Interviewer: What is the target, and where does the binder sit?

Designer: It is a protein-tyrosine-phosphatase-like N-terminal domain-containing protein from Demequina, possibly just one domain of it. The binder, an antibody Fv, sits on a mostly helical surface that mixes histidines, charged residues and hydrophobic patches. Every structure and binding outcome here is computed from a model, not measured.

Interviewer: The target sequence is: MTLAPANGYDREAHPEHVERALVDAIDHLAEHFPEFERDEVARVVRHSYASLSRRAHVHQHLVTLAEHSAWQHLHDLRALEARAAKG

The starting design is: VH: QVQLVQSGAEVKKPGSSVKVSCKASGGDIENLIIHWVRQAPGQGLEWMGGIALSKGVADYNQRFKGRVTITADESTSTAYMELSSLRSEDTAVYYCARFGPEESDDPGSGYWGQGTLVTVSS VL: DIVMTQTPLSLSVTPGQPASISCRSSQSVLHFDGVNSLHWYLQKPGQSPQLLIYFGSIRASGVPDRFSGSGSGTDFTLKISRVEAEDVGVYYCMQRLETPHTFGQGTKLEIK

This is the structural model for those sequences.
């Protein structure tokens, strides 16, 4: 058994609550970024969560951090896509 | 772990162009945004623009608009930055970088390429 | 553009002593979700910048716990509780709340 794929602290505490929180984050961001498909938003959120959770020092609030990191990424993409559409 | 490896140093004459490459390897490169940052000798860091590698869509700092072109080749996971109409003030180290912690948390992993020195002189 | 202002621009510290670097932004970099889009980088001599602190206060992987970040909104501080020789370099704050992403001018830390 490896501990690397999951945040030991968050996973041990409330795994079903983490999944619900991730789904909520995806829904929130999909509403905020309607120009991106929900599946794309989901991939970014889950990738950000996986990346942050791979750290040796597990932090509380990982879903909030993942949502913000996904927001940063999507915000940058929005700016990039707006420029492409204009040109 | 993800690595960003840049092309080698270049010496250019004023008025010419330079194209610097940045190859991403290792790790998960899906949804990757590559940013370009330059640093003139003894100076600070300046964001030039960025590109979504998989989509090939780029945006630029307005200071460089009209002189900078950022492109990508998704099949080789490589981004390119081309700066035209070079002047001596463009002498700098040019870095490609990933900004978010979501990219890598490993000690020693590179969020930034090694840098490419471009020298513009007559 | 969000202007990032660092103070001091240069800092000379006796080994083992603390150091403190300030970063002020012209606009808040605090997002509605309560997370600051503010990062600290260290550029050691002859090297590329490397991530030190993200989201204002979270240490990047492998960063010693003598480094800490604090602050919110427009005022941020990076502290080194006990400066070591390997801490020499230039420290930059950077905001990623909006484009263009911007850096502070840098703070050069030296050992005296």
């Amino acid at each position: 058994m490896t501990l690397a794929p999951a945040n030991g602290y968050d996973r041990e505490a409330h795994p079903e609550h983490v999944e619900r929180a991730l789904v909520d984050a995806i829904d929130h961001l999909a509403e905020h970024f309607p120009e991106f498909e929900r599946d794309e938003v989901a991939r970014v959120v889950r990738h950000s969560y996986a990346s942050l959770s791979r750290r040796a020092h597990v932090h509380q609030h990982l879903v909030t951090l993942a949502e913000h990191s996904a927001w940063q990424h999507l915000h940058d993409l929005r700016a990039l896509e707006a420029r492409a559409a204009k040109g | 772990q993800v690595q960003l490896v840049q092309s080698g140093a270049e010496v250019k004459k004023p008025g010419s162009s330079v194209k610097v490459s940045c190859k991403a390897s290792g790790g998960d490169i899906e949804n990757l945004i590559i940013h370009w940052v330059r640093q003139a000798p003894g100076q600070g860091l300046e964001w030039m623009g960025g590109i979504a590698l998989s989509k090939g869509v780029a945006d630029y700092n307005q200071r460089f608009k009209g002189r900078v072109t950022i492109t990508a080749d998704e099949s080789t996971s490589t981004a390119y930055m081309e700066l035209s109409s070079l002047r001596s003030e463009d002498t700098a180290v040019y870095y490609c970088a990933r900004f978010g912690p979501e990219e890598s948390d490993d000690p020693g992993s590179g969020y930034w390429g090694q840098g490419t020195l471009v020298t513009v002189s007559s | 553009d969000i202007v990032m202002t660092q103070t001091p621009l240069s800092l000379s510290v006796t080994p083992g002593q603390p150091a403190s670097i300030s970063c002020r932004s012209s606009q808040s970099v605090l997002h509605f979700d309560g997370v600051n889009s503010l990062h600290w980088y260290l550029q050691k001599p002859g090297q590329s910048p490397q991530l030190l602190i993200y989201f204002g206060s979270i240490r990047a992987s492998g960063v010693p716990d003598r480094f800490s970040g604090s602050g919110s909104g427009t005022d941020f501080t990076l502290k080194i509780s006990r400066v070591e020789a390997e801490d020499v370099g230039v420290y930059y704050c950077m905001q990623r709340l909006e484009t263009p992403h911007t850096f502070g001018q840098g703070t050069k830390l030296e050992i005296k």

How are residues numbered?

Designer: Sequentially along each chain, with binder residues marked heavy or light.

Interviewer: Does heavy D28R make this a weaker binder?

Designer: No, predicted binding is about the same. The aspartate in CDR-H1 only grazes target H47, and the arginine finds no lasting partner. With so little contact at stake, reversing the charge seems to matter little. The starting design remains the current lead.

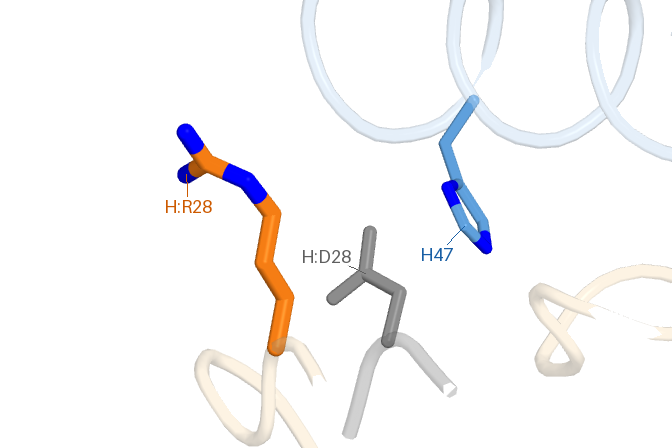
Heavy D28R near target H47, with the old side chain gray, the new one orange and the target's residues blue. Throughout, dashed lines are the polar contacts of just the one model drawn; the description keeps to bonds found in a majority of the models.

Interviewer: Is light R96T bad news for binding?

Designer: Neither good nor bad, the prediction says, so it is not kept. The arginine in CDR-L3 forms a salt bridge with target D76, rests against target Q72 and hydrogen-bonds to that glutamine through its backbone. Threonine loses the bridge but keeps the backbone bond and adds its own hydrogen bond to target Q72, which may compensate.

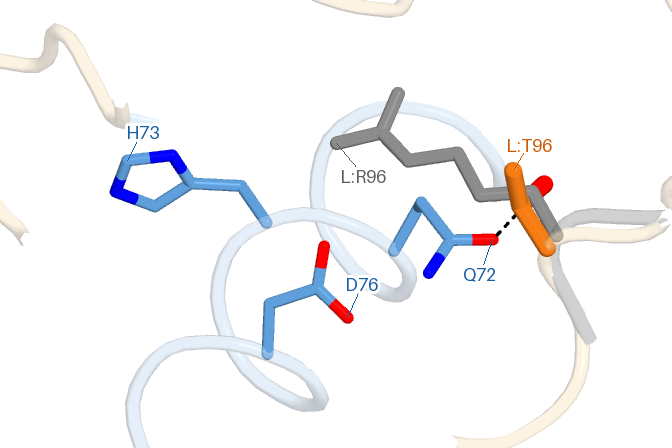
Light R96T with target Q72, H73 and D76.

Interviewer: Suppose heavy K55E goes in. What happens to binding?

Designer: It is predicted to decrease. The lysine in CDR-H2 makes salt bridges with target E40 and E81. The variant cannot be placed reliably on the target, so its contacts are unknown, but a glutamate facing those acids would probably be repelled. The lysine stays.

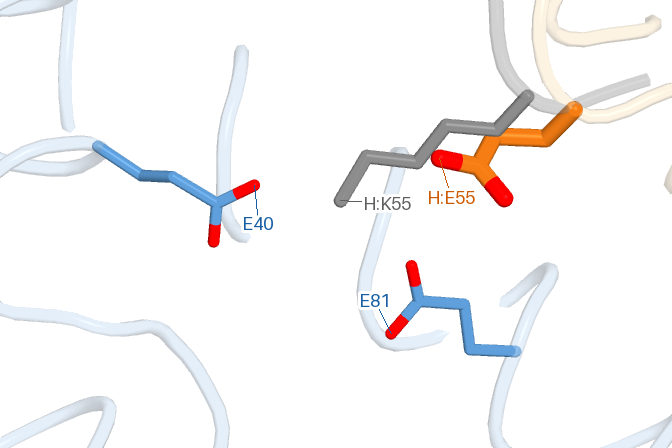
Heavy K55E with target E40 and E81.

Interviewer: Relative to the current lead, is the light F32S variant tighter or looser?

Designer: Tighter, as modelled, and it becomes the current lead. Neither side chain at this CDR-L1 position holds a steady contact with the target. Elsewhere, heavy P101 gains packing against target S69 and light F55 against target Q72, while light H31 and light D33 lose contacts with target H68, and heavy E102 leaves target S48. Those exchanges do not clearly explain the gain.

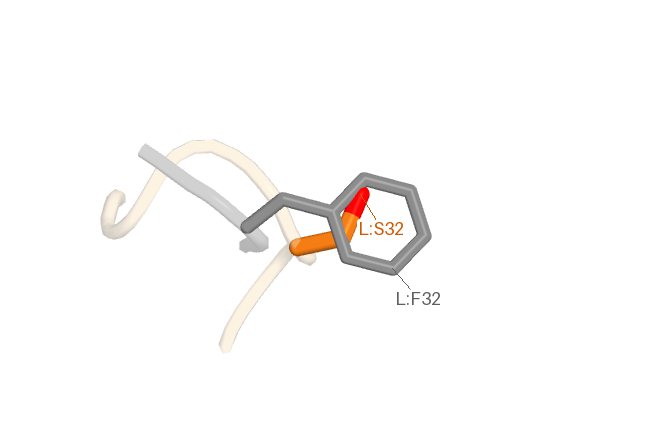
Light F32S, with the old binder laid onto the new pose and no target residue close enough to draw.

Interviewer: In what direction, if any, would heavy E102N move binding?

Designer: It is expected to stay put. The glutamate in CDR-H3 lies against target S51 and hydrogen-bonds to target S69, whereas the shorter asparagine only brushes target S51. Those contacts appear dispensable here, and the current lead stands.

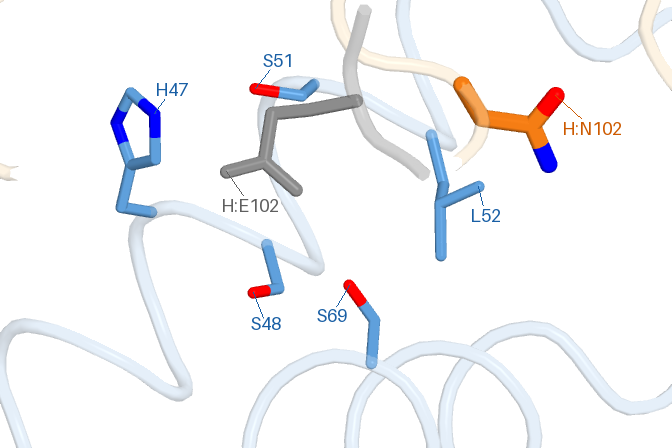
Heavy E102N with target H47, S48, S51, L52 and S69.

Interviewer: Is binding lower or higher after light F55W?

Designer: Lower, by prediction. The phenylalanine in CDR-L2 sits against target H68, S69 and Q72. Tryptophan keeps the first two and reaches target L52 and L65, but loses target Q72. The binder also shifts, with light D33 gaining contacts to target H68 and heavy P101 leaving target S69. The larger ring may fit only by displacing the rest of the interface, and phenylalanine is retained.

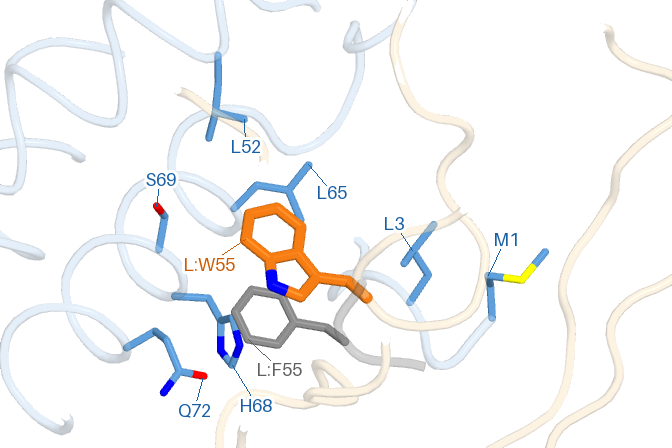
Light F55W with target residues including L52, L65, H68, S69 and Q72.

Interviewer: Does heavy H35K weaken the binder?

Designer: No, computed binding is essentially unchanged, so the edit is left out. The histidine in CDR-H1 hardly reaches target D76, while lysine forms a salt bridge with it. However, the pose moves, and among other changes heavy N31 loses its backbone hydrogen bond to target H73 as heavy E103 takes up that residue. The gains and losses may cancel.

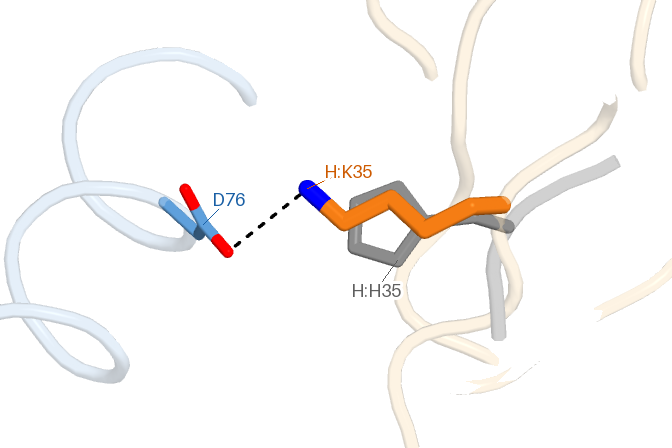
Heavy H35K with target D76.

Interviewer: Would light H31R be bad news?

Designer: No, it is good news for predicted binding, and it joins light F32S in the current lead. The histidine in CDR-L1 leans on target W71. Arginine preserves that packing and adds a hydrogen bond to the backbone of target H68, while heavy E103 gains contact with target H47. Arginine plausibly suits this spot because it can lie along an aromatic ring and still reach a backbone carbonyl.

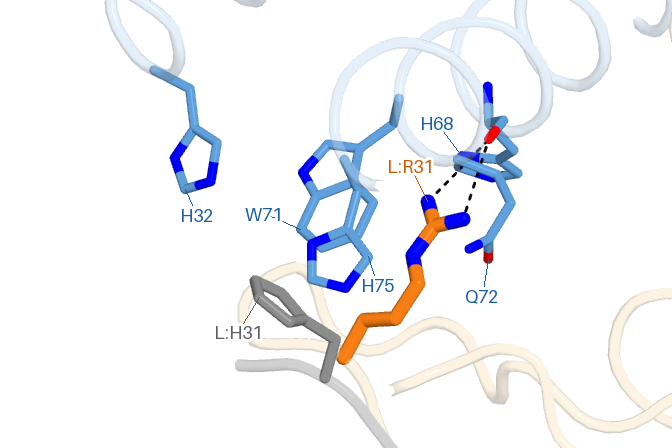
Light H31R with target H32, H68, W71, Q72 and H75.

Interviewer: What happens to binding with light R96A?

Designer: It decreases in the model, so arginine stays. Alanine keeps the backbone hydrogen bond to target Q72 but loses both the packing there and the salt bridge to target D76. Threonine does without that bridge at no apparent cost, which suggests that side-chain contact with target Q72 matters more, although the two edits are made on different leads.

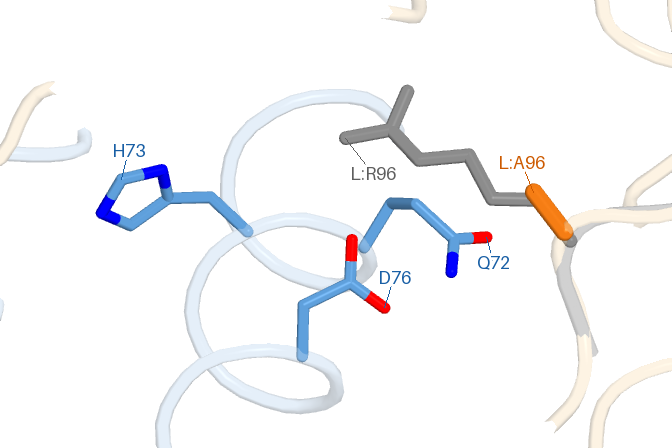
Light R96A with target Q72, H73 and D76.

Interviewer: Is the heavy G100D variant tighter or looser than the current lead?

Designer: It is predicted to be tighter, and the edit is carried forward. Glycine in CDR-H3 has no stable contact, while aspartate hydrogen-bonds to target H73. Among other rearrangements, heavy D28 gains a hydrogen bond and packing with target H47. These gains seem to outweigh the cost of bringing a negative charge close to target D76.

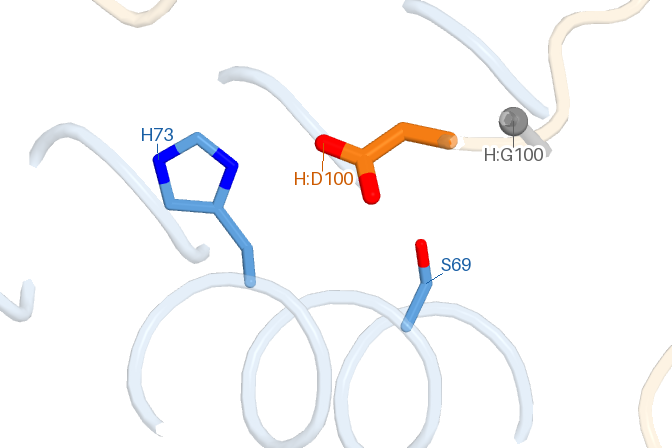
Heavy G100D with target S69 and H73.

Interviewer: Which way, if any, does heavy D59L move binding?

Designer: Neither way, as computed. The aspartate in CDR-H2 packs against target L80 and R83 and forms a salt bridge with the latter. Leucine gives up the bridge but extends the packing to target A79, apparently an even trade of charge pairing for hydrophobic contact. The current lead keeps aspartate.

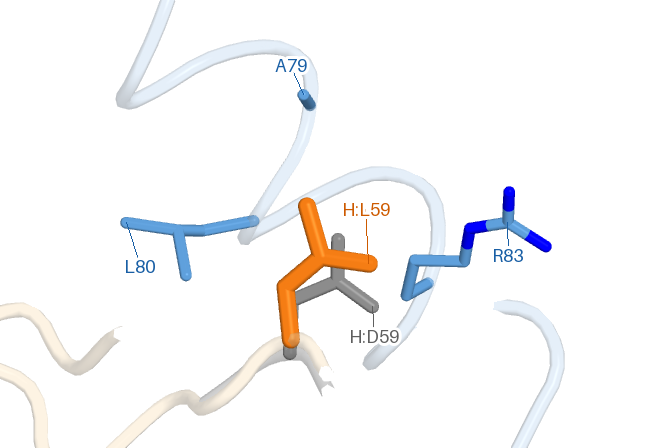
Heavy D59L with target A79, L80 and R83.

Interviewer: After heavy A58V, is binding lower or higher?

Designer: Neither; the prediction is essentially the same, and alanine stays. This CDR-H2 residue only skims target L80, R83 and A84, and valine likewise skims the first two. The added bulk seems to find nothing substantial to pack against.

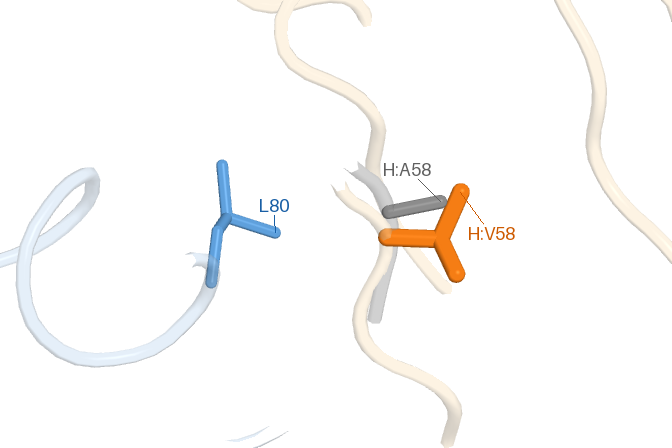
Heavy A58V with target L80.

Interviewer: Does light Y54F make for a weaker binder?

Designer: No, modelled binding holds about level. Both rings at this framework position rest on target L65, so the hydroxyl appears to contribute little. Heavy P101 loses its packing with target S69 without an evident penalty. The edit is not kept.

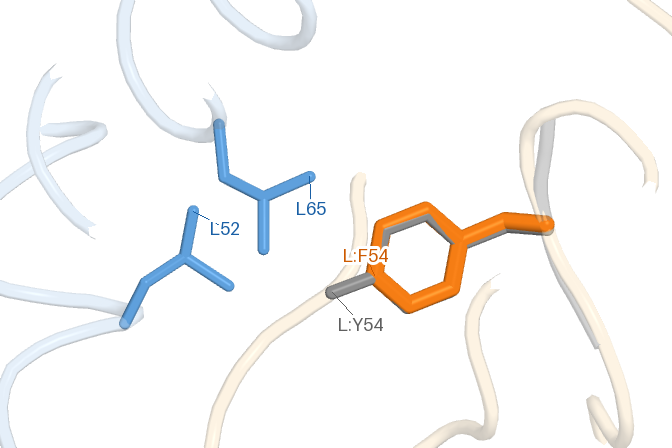
Light Y54F with target L52 and L65.

Interviewer: Is heavy D100Y bad news for binding?

Designer: Yes, predicted binding is far weaker, so aspartate stays. Tyrosine still hydrogen-bonds to target H73, adds packing against it and removes the like charge near target D76. But further along the loop, heavy P101 loses its packing with target L52, and heavy E103 loses a backbone-to-backbone hydrogen bond with target S51. The bulky ring may unsettle CDR-H3 despite its attractive local contacts.

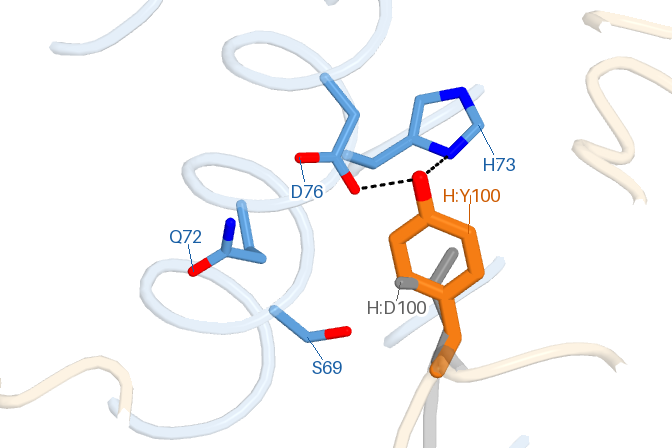
Heavy D100Y with target S69, Q72, H73 and D76.

Interviewer: If heavy I33V is introduced, what happens?

Designer: Binding is expected to decrease, and the edit is dropped. The isoleucine in CDR-H1 nestles against target H73, L77 and L80. Valine, one carbon smaller, scarcely reaches them, and heavy K55 also loses its packing with target L77. Valine probably leaves this largely hydrophobic patch underfilled.

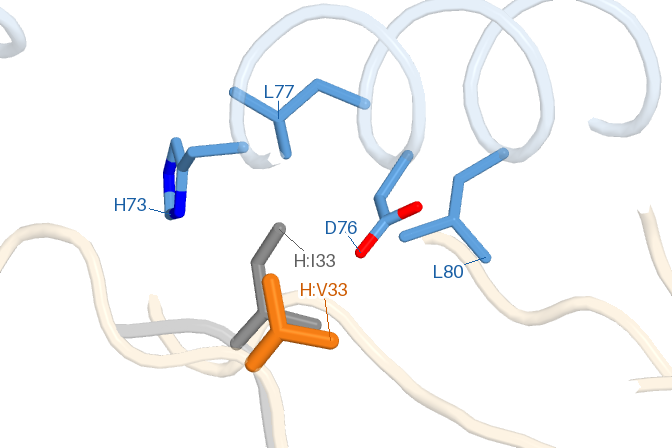
Heavy I33V with target H73, D76, L77 and L80.

Interviewer: Against the current lead, is heavy I33L tighter or looser?

Designer: Neither; predicted affinity roughly matches, so isoleucine remains. Leucine keeps the packing with target H73, though not with target L77 and L80. Meanwhile heavy N31 gains contact with target H47, and heavy D100 no longer sits close to target D76. Holding on to target H73, along with those adjustments, may be what separates leucine from valine.

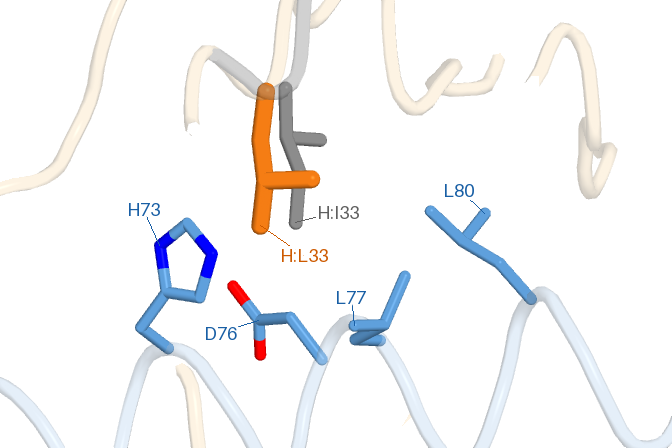
Heavy I33L with target H73, D76, L77 and L80.

Interviewer: In what direction, if any, does heavy I33Y move binding?

Designer: Sharply downward, by prediction, so it is not kept. Where isoleucine fits against target H73, L77 and L80, the tyrosine variant has no dependable pose from which to read contacts. A reasonable inference is that its large, polar-tipped ring does not fit the space.

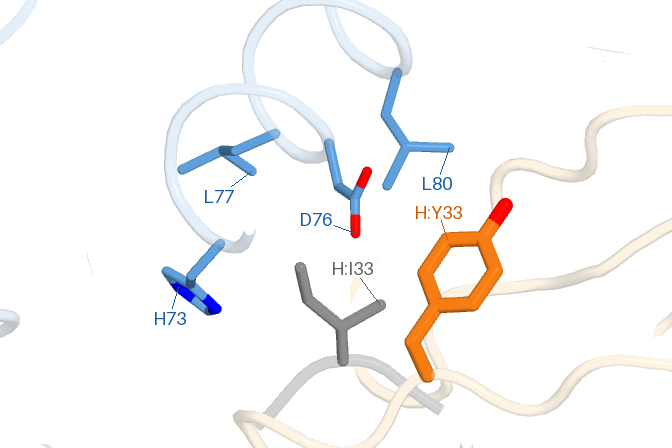
Heavy I33Y with target H73, D76, L77 and L80.

Interviewer: Which design comes out best overall?

Designer: The one carrying light F32S + light H31R + heavy G100D. It is predicted to bind far better than the start, with moderate confidence in the modelled interface.

Its sequence is: VH: QVQLVQSGAEVKKPGSSVKVSCKASGGDIENLIIHWVRQAPGQGLEWMGGIALSKGVADYNQRFKGRVTITADESTSTAYMELSSLRSEDTAVYYCARFDPEESDDPGSGYWGQGTLVTVSS VL: DIVMTQTPLSLSVTPGQPASISCRSSQSVLRSDGVNSLHWYLQKPGQSPQLLIYFGSIRASGVPDRFSGSGSGTDFTLKISRVEAEDVGVYYCMQRLETPHTFGQGTKLEIK

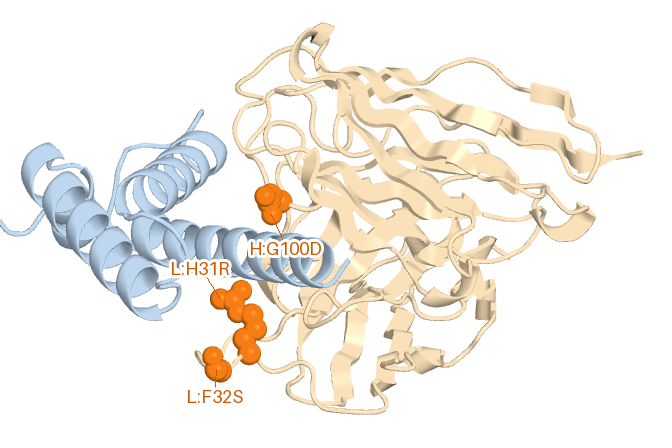
The whole final complex, with the target pale blue, the binder pale orange and the side chains of light S32, light R31 and heavy D100 as orange spheres.

Interviewer: What does this target want from a binder?

Designer: On the heavy chain, the predictions favor a positive charge at position 55, facing target E40 and E81, and isoleucine or leucine at 33, against target H73. At heavy 100 they favor a compact hydrogen-bonding side chain, aspartate, for that same histidine.

On the light chain, they favor arginine at 31 to span target W71 and the backbone of target H68, phenylalanine at 55, and a side chain at 96 that engages target Q72. Serine is preferred to phenylalanine at light 32, for reasons the contacts leave open. Heavy 28, 35, 58, 59 and 102 and light 54 each tolerate the one substitution tried, and making or breaking a salt bridge does not always change predicted binding.

The predictions argue against an acid at heavy 55, against trimming heavy 33 to valine or light 96 to alanine, and against oversized rings: tryptophan at light 55 and, above all, tyrosine at heavy 33 or heavy 100.